The target is a MarR family transcriptional regulator from Pandoraea. Its site is a largely helical surface, with nonpolar residues such as P82, L85, M86, L104 and M111 bordered by charged side chains and loops. A minibinder of 73 residues lies against it with two helices.

Target sequence: MAGLTPTQGEILTLLLARGVPMRLGEIAEDAALTSATVSEAVSTLESKDLVEKRRDVNDGRALALRLTARGKTAARKASQWPNFLMTASETLNEKERSQFYRTLLKLVFTMQERGDMPPQRMCLTCTHFEVNARGKGPYYCDYFNATYDDSRLPIDCNAHEEADIATQRKIWKIYSKA

Starting binder sequence: EEEEEEEEEDEILAHLALYRFIHYLNKFLEEEGEEITEEAIRKVALAILSLAYFLHHFNKMLERRRRRRRRRR

Here is the predicted structure of the unmutated complex.
Amino acid sequence: MAGLTPTQGEILTLLLARGVPMRLGEIAEDAALTSATVSEAVSTLESKDLVEKRRDVNDGRALALRLTARGKTAARKASQWPNFLMTASETLNEKERSQFYRTLLKLVFTMQERGDMPPQRMCLTCTHFEVNARGKGPYYCDYFNATYDDSRLPIDCNAHEEADIATQRKIWKIYSKA
Amino acid sequence: EEEEEEEEEDEILAHLALYRFIHYLNKFLEEEGEEITEEAIRKVALAILSLAYFLHHFNKMLERRRRRRRRRR
Repeated sequence: MAGLTPTQGEILTLLLARGVPMRLGEIAEDAALTSATVSEAVSTLESKDLVEKRRDVNDGRALALRLTARGKTAARKASQWPNFLMTASETLNEKERSQFYRTLLKLVFTMQERGDMPPQRMCLTCTHFEVNARGKGPYYCDYFNATYDDSRLPIDCNAHEEADIATQRKIWKIYSKA
Repeated sequence: EEEEEEEEEDEILAHLALYRFIHYLNKFLEEEGEEITEEAIRKVALAILSLAYFLHHFNKMLERRRRRRRRRR
């Protein structure tokens, strides 16, 4: 994008996606960037009037960043940078996307167990998740009382409660063979 | 109207996930040397996670788009 570094574009896209102000520490953690990198990028974005600091509505002593009106316009343009990959992905049919997502979820589950990434709030590790239960669909959530197929399983659920290891192993044996 | 907003939100989140996938891939490639470090493994793991996030939101976006088209009469 004109005059934006990749890091600056990512921060704008993140703020647009969240829709709420974010503190510098939250941005750094979310983007897996150092505090120094984020601080430098934010300073530049602020000088361009694309972001501004605002006092938190719930805590007037805390400052958080939000997009300005110009920042929202720039963020929408910056967010389109990966469109070449989005367009290519549209060639995948529903079955291919569902299978691909299922495969990636198996990798995520396996890698987080090894400690290769922070644990995710995904259904495969959740106490509310059931396989081969209830009427329609292969998956059921007893918190939302909803049925799911492979393509709809969340990987970051706000209602997530981690199941014990024995339960996770039982679910994995059923899920991984299907 | 609410369906249109949710579709747009999923589209933006799908874009963000692709941004992060490319970011982690680039960071992994910048780590030169013959050794595979713990940090390099983490970047590959985060790239895989980012692809999963992309498909999650992309699938939701496409489903919402399909449902919206059926309701427009």

The structures, and the binding outcomes judged from them, are all computed rather than measured. Each round alters the best design so far, called the template, and is compared with it.

The first round makes the substitution F21H, and the variant's predicted grip on the target is far looser than before. In the binder's first helix, F21 lies against the target's L85, whereas histidine finds no lasting partner. The binder's I22 picks up L85, evidently without making good the loss. A smaller, more polar ring probably suits this nonpolar spot poorly. The starting design remains the template.

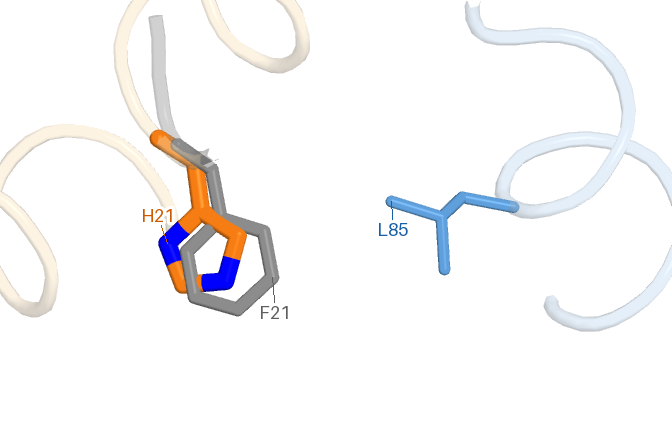
F21H beside the target's L85, with the old side chain gray, the new one orange and target residues blue. These views use one predicted model apiece and draw its polar contacts as dashes; the description keeps to bonds found in a majority of the models.

With L46E in the second helix, the binder's hold is expected to loosen sharply. L46 only grazes the target's M117, yet the glutamate variant cannot be placed on the target with confidence. So slight a contact does not explain the result. The leucine may support the binder's own fold, or a charge may be unwelcome beside the methionine. The substitution is dropped.

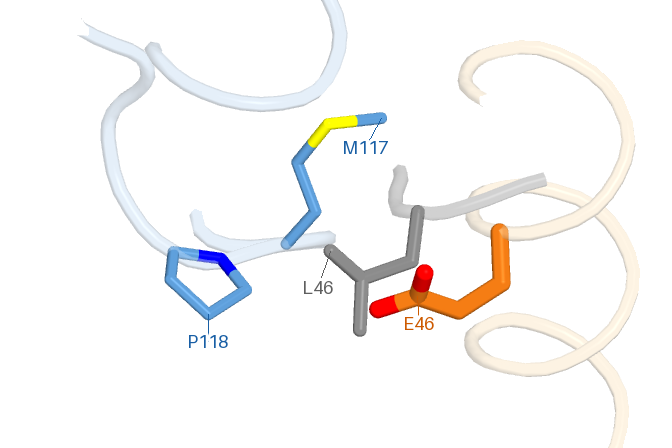
L46E with the target's M117 and P118.

The next variant, H15T/I41L/Y53V, is predicted to associate less readily than the template. The binder's H15 rests on the target's S79, P82 and M86 and hydrogen-bonds to N83, while the shorter threonine reaches only P82. Position 41 loses the target's D116. Valine at 53 just brushes the target's I155, where tyrosine covers both I155 and D156. The binder's R20 also gives up its salt bridge to the target's D30. With contact shrinking at every changed position, no single cause stands out, and the template stays.

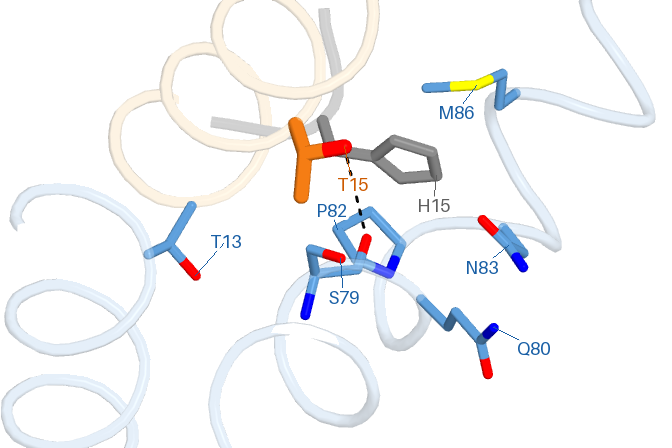
H15T with the target's T13, S79, Q80, P82, N83 and M86.

H56Y, applied alone, yields a tighter binder in the prediction. Histidine at this second-helix position touches the target's Y101 and hydrogen-bonds to it. Tyrosine gives up the bond but stays against Y101 and extends to the target's R152, L153 and P154, while the binder's A52 settles onto the target's L104. The larger ring spans a helix and a loop of the target, and that added surface seems to outweigh the lost bond. This variant becomes the template.

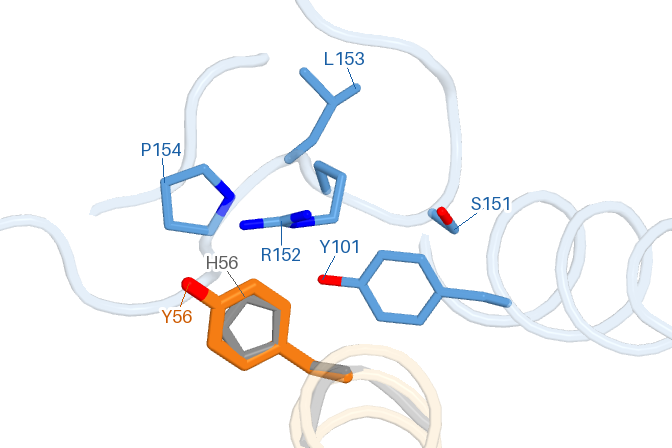
H56Y with the target's Y101, S151, R152, L153 and P154.

After L49Y, computed binding is worse than that of the template. The binder's L49 sits among the target's V108, M117 and Q120. Tyrosine keeps these neighbors, reaches I155 and adds a hydrogen bond to Q120, so the contacts alone do not account for the decline. Perhaps leucine fits the space better than a rigid ring with a polar tip. L49 is retained.

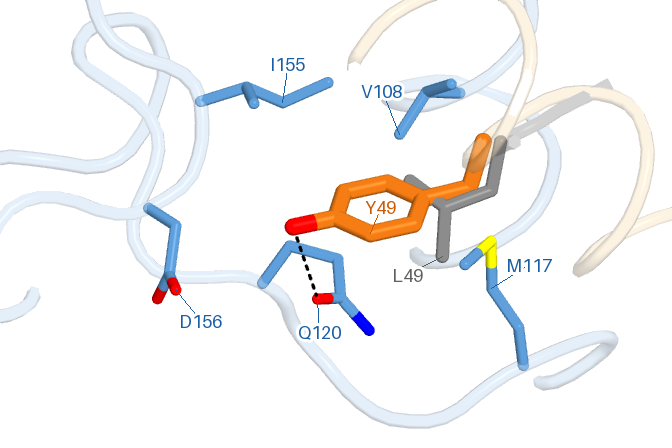
L49Y with the target's V108, M117, Q120, I155 and D156.

Following I41H, predicted binding deteriorates. Isoleucine in the binder's second helix leans on the target's D116. Histidine might seem a natural partner for an aspartate, but it makes no steady contact, and the binder's H15 also loses the target's Q80. Since leucine lets go of D116 too, the shape of isoleucine, branched close to the backbone, may be what counts. The template is unchanged.

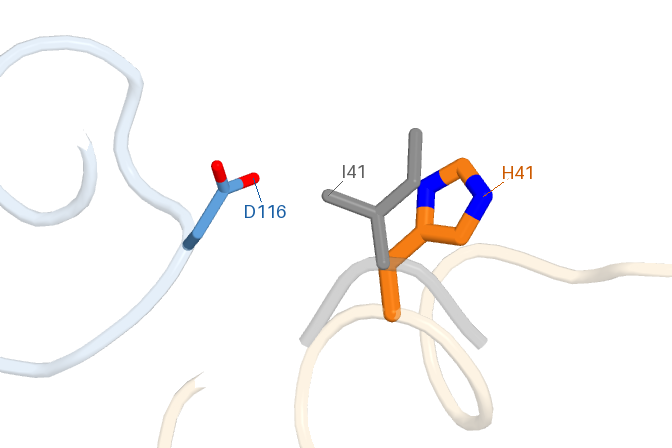
I41H beside the target's D116.

The E8K/Y19F/R20M variant has a modelled grip about as tight as before. In the first helix, K8 abandons the salt bridge to the target's R76. F19 stays on the target's G9, E10 and P82, but loses P6, W81 and the hydroxyl's bond to the A78 backbone. M20 touches the target's E10 but cannot reproduce arginine's salt bridges to E10 and D30. The binder's E9 meanwhile pairs with the target's R18. The lost polar links appear dispensable or compensated, but without a gain the variant is set aside.

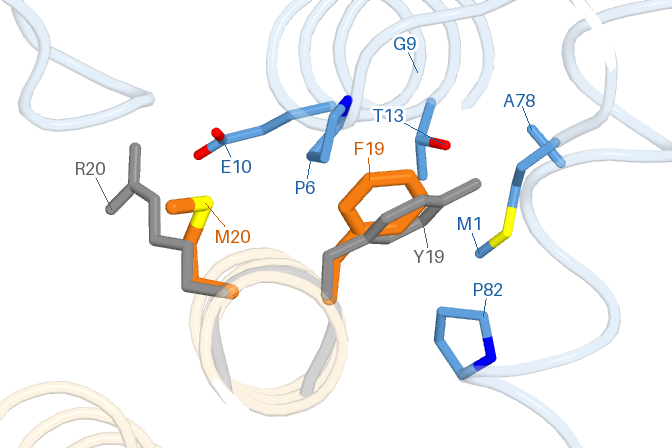
Y19F and R20M with the target's M1, P6, G9, E10, T13, A78 and P82.

Provided R20K/R42L/R72A is present, the binder's hold is expected to tighten. K20 keeps a hydrogen bond to the backbone of the target's D30 but loses arginine's salt bridges, and the binder's E8 parts from the target's R76. R42 merely skims the target's D116, M117 and P118, whereas leucine settles against M117. Position 72 has no steady contact in either form. Pairing leucine with methionine is a plausible source of the gain, though this round cannot isolate it. All three substitutions enter the template.

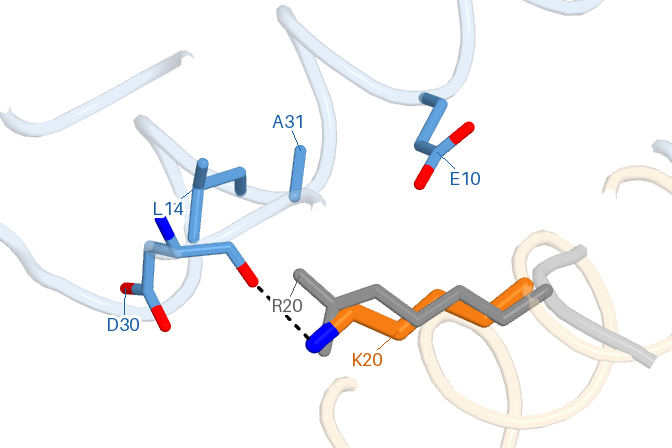
R20K with the target's E10, L14, D30 and A31.

The I41K/L49A/A52D variant is predicted to associate far less readily than the template. No reliable arrangement of the complex emerges, so only the old contacts offer guidance. The binder's I41 meets the target's D116, L49 meets V108, M117 and Q120, and A52 meets L104. Shortening the leucine could leave a cavity, and aspartate at 52 would press a charge against a hydrocarbon side chain. Any of the changes could contribute, and none is kept.

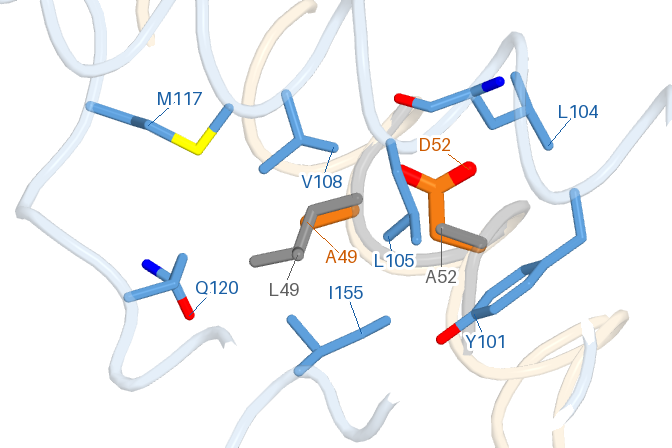
A52D and L49A, laid onto the template's pose, with the target's Y101, L104, L105, V108, M117, Q120 and I155.

L49D/L55Y/R66M yields a looser binder in the model. D49 still touches the target's M117 and Q120 but loses the nonpolar V108. Y55 preserves leucine's contacts with the target's F100, Y101 and L104 and adds a hydrogen bond to S89. M66 forfeits a salt bridge to the target's E94, though it also removes a positive charge near R97. Elsewhere, the binder's L18 and A52 come away from the target's M86 and L104. The new polar links, including one from the binder's Y53 to the target's D156, seem not to repay the lost packing. The template stands.

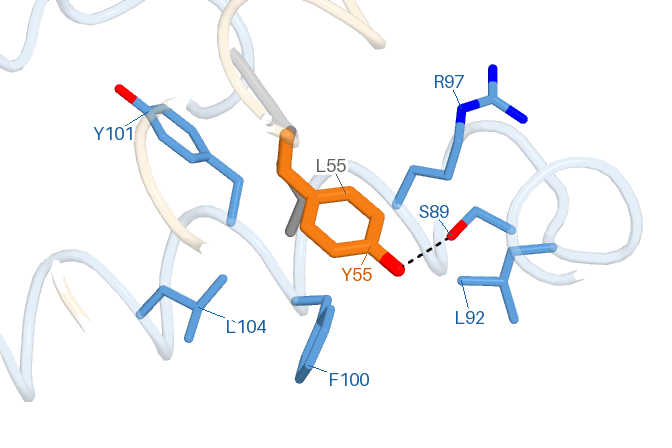
L55Y with the target's S89, L92, R97, F100, Y101 and L104.

With I12P/F21W/N59F, computed binding is much worse than the template's. P12 still touches the target's L16 and A17, and W21 still touches L85. F59 lies against the target's R97 and S151 but lacks asparagine's hydrogen bond to R97. The binder's H15 and L18 slip off the target's P82 and M86, respectively. Proline has no backbone amide hydrogen and may distort the first helix, while tryptophan may be too bulky. These effects cannot be separated, and the variant is discarded.

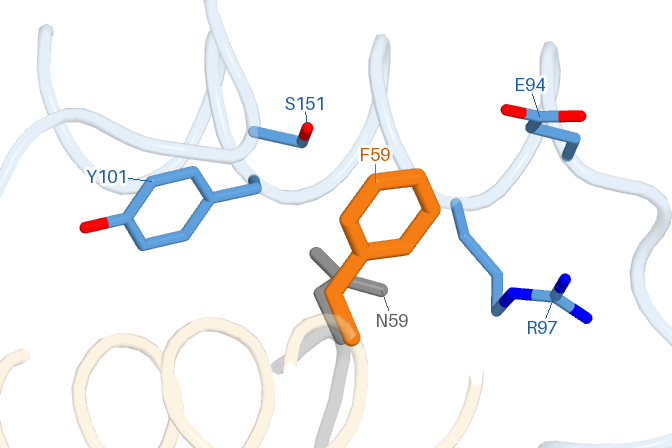
N59F with the target's E94, R97, Y101 and S151.

After H15D/Y24N/F54S, predicted binding deteriorates severely. The model finds no convincing placement for this binder. In the template, H15 covers the target's S79, Q80, P82 and M86 and bonds to N83, Y24 lies on the target's A32, and F54 lies on M86 and S89. Each ring gives way to a smaller polar side chain, which probably strips away packing, especially around the target's M86, where both binder helices meet the surface. The template is retained.

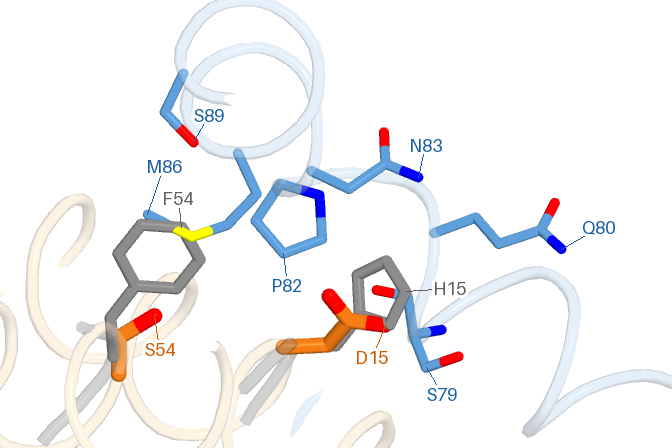
H15D and F54S with the target's S79, Q80, P82, N83, M86 and S89.

The I12V/L42Q/A45Q variant's grip is predicted to be far looser than before. V12 keeps the target's L16 and A17. Q42 loses the target's M117, and so does Q45, although it stays against M111 and D116. The first helix also loses contacts, including that of the binder's Y19 with the target's W81. Replacing nonpolar neighbors of M117 with polar amides is a likely, though unisolated, cause. These substitutions go no further.

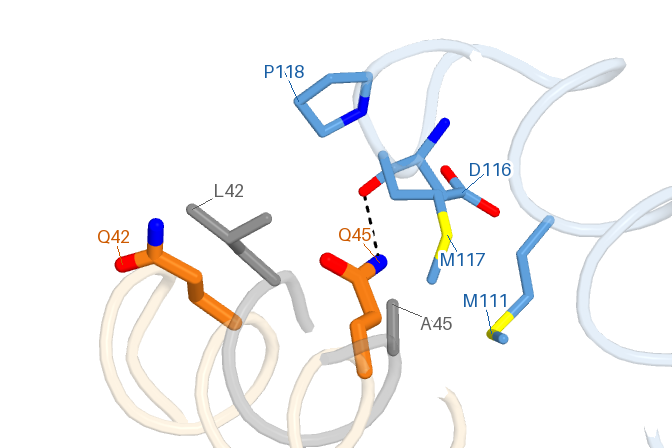
A45Q and L42Q with the target's M111, D116, M117 and P118.

With L42I/Y56F/F58H in place, the hold is expected to loosen greatly. The complex cannot be modelled with confidence. In the template, L42 contacts the target's M117, Y56 spans the target's Y101 and its loop at R152 to P154, and F58 rests on the target's M86, S89, E90 and R97. Histidine would make that last contact more polar, but leucine's shape and tyrosine's hydroxyl may matter as well. Even conservative changes can be costly together, and the template keeps its residues.

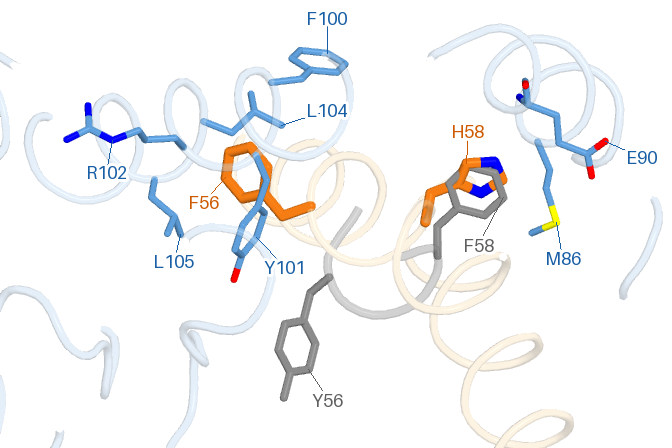
Y56F and F58H, laid onto the template's pose, with the target's M86, E90, F100, Y101, R102, L104 and L105.

The L55M variant is predicted to associate about as readily as the template. Methionine preserves leucine's packing against the target's F100, Y101 and L104 and also reaches R97. Both side chains are nonpolar and similar in size, which probably explains why they are interchangeable here. The extra contact brings no clear advantage, so the template keeps L55.

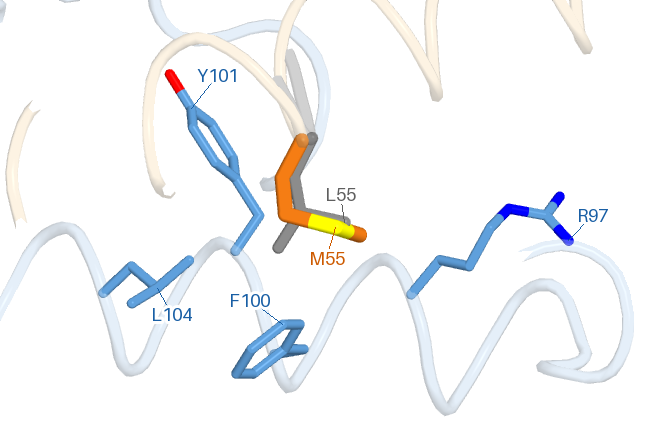
L55M with the target's R97, F100, Y101 and L104.

H15K/Y19F/L55M, applied to the template, yields a tighter binder by prediction. K15 gives up histidine's contacts with the target's Q80, N83 and M86, but stays on P82 and hydrogen-bonds to the S79 backbone. F19 loses the target's A78 and S79, remains against P6, G9, E10, T13, W81 and P82, and gains M1. M55 again reaches the target's R97, and the binder's A14 now meets M86. L55M alone is neutral and Y19F appears earlier in a neutral combination, which points toward H15K or a joint effect without establishing either. All three are carried forward.

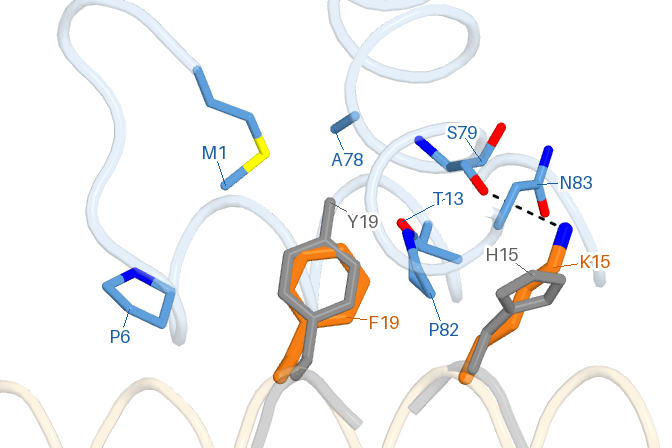
Y19F and H15K with the target's M1, P6, T13, A78, S79, P82 and N83.

This design, carrying H15K/Y19F/R20K/R42L/L55M/H56Y/R72A, is the best overall. Its interface is modelled with confidence, and its predicted binding is far better than that of the start.

Final binder sequence: EEEEEEEEEDEILAKLALFKFIHYLNKFLEEEGEEITEEAILKVALAILSLAYFMYHFNKMLERRRRRRRRAR

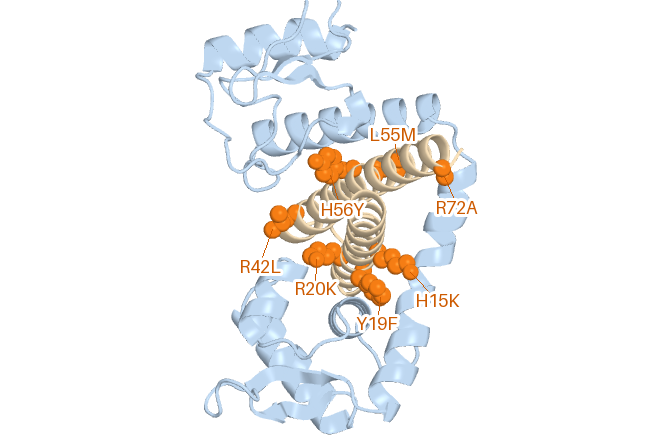
The whole final complex, with the target pale blue, the binder pale orange and side chains that differ from the start as orange spheres.

For this target, the predictions favor well-fitted nonpolar packing along both binder helices. The first helix needs an aromatic ring at 19, over the target's P6, W81 and P82, and L18 against the target's L85 and M86. Phenylalanine is preferred at 21, although it makes no steady target contact in the final model. Lysines suit positions 15 and 20, where they can bond to the target's backbone.

On the second helix, the predictions favor I41 against the target's D116, and L42, A45 and L49 around its M117, with leucine kept at 46. A small A52 and leucine or methionine at 55 cover the target's L104. F54 and F58 lie on the target's M86, and tyrosine at 56, the clearest individual gain, spans the target's Y101 and the nearby loop.

The changes to avoid are charged or polar replacements at these nonpolar positions, extra bulk at 49 and, probably, proline within the first helix. Several salt bridges at the edge appear negotiable, and an added hydrogen bond does not by itself improve predicted binding.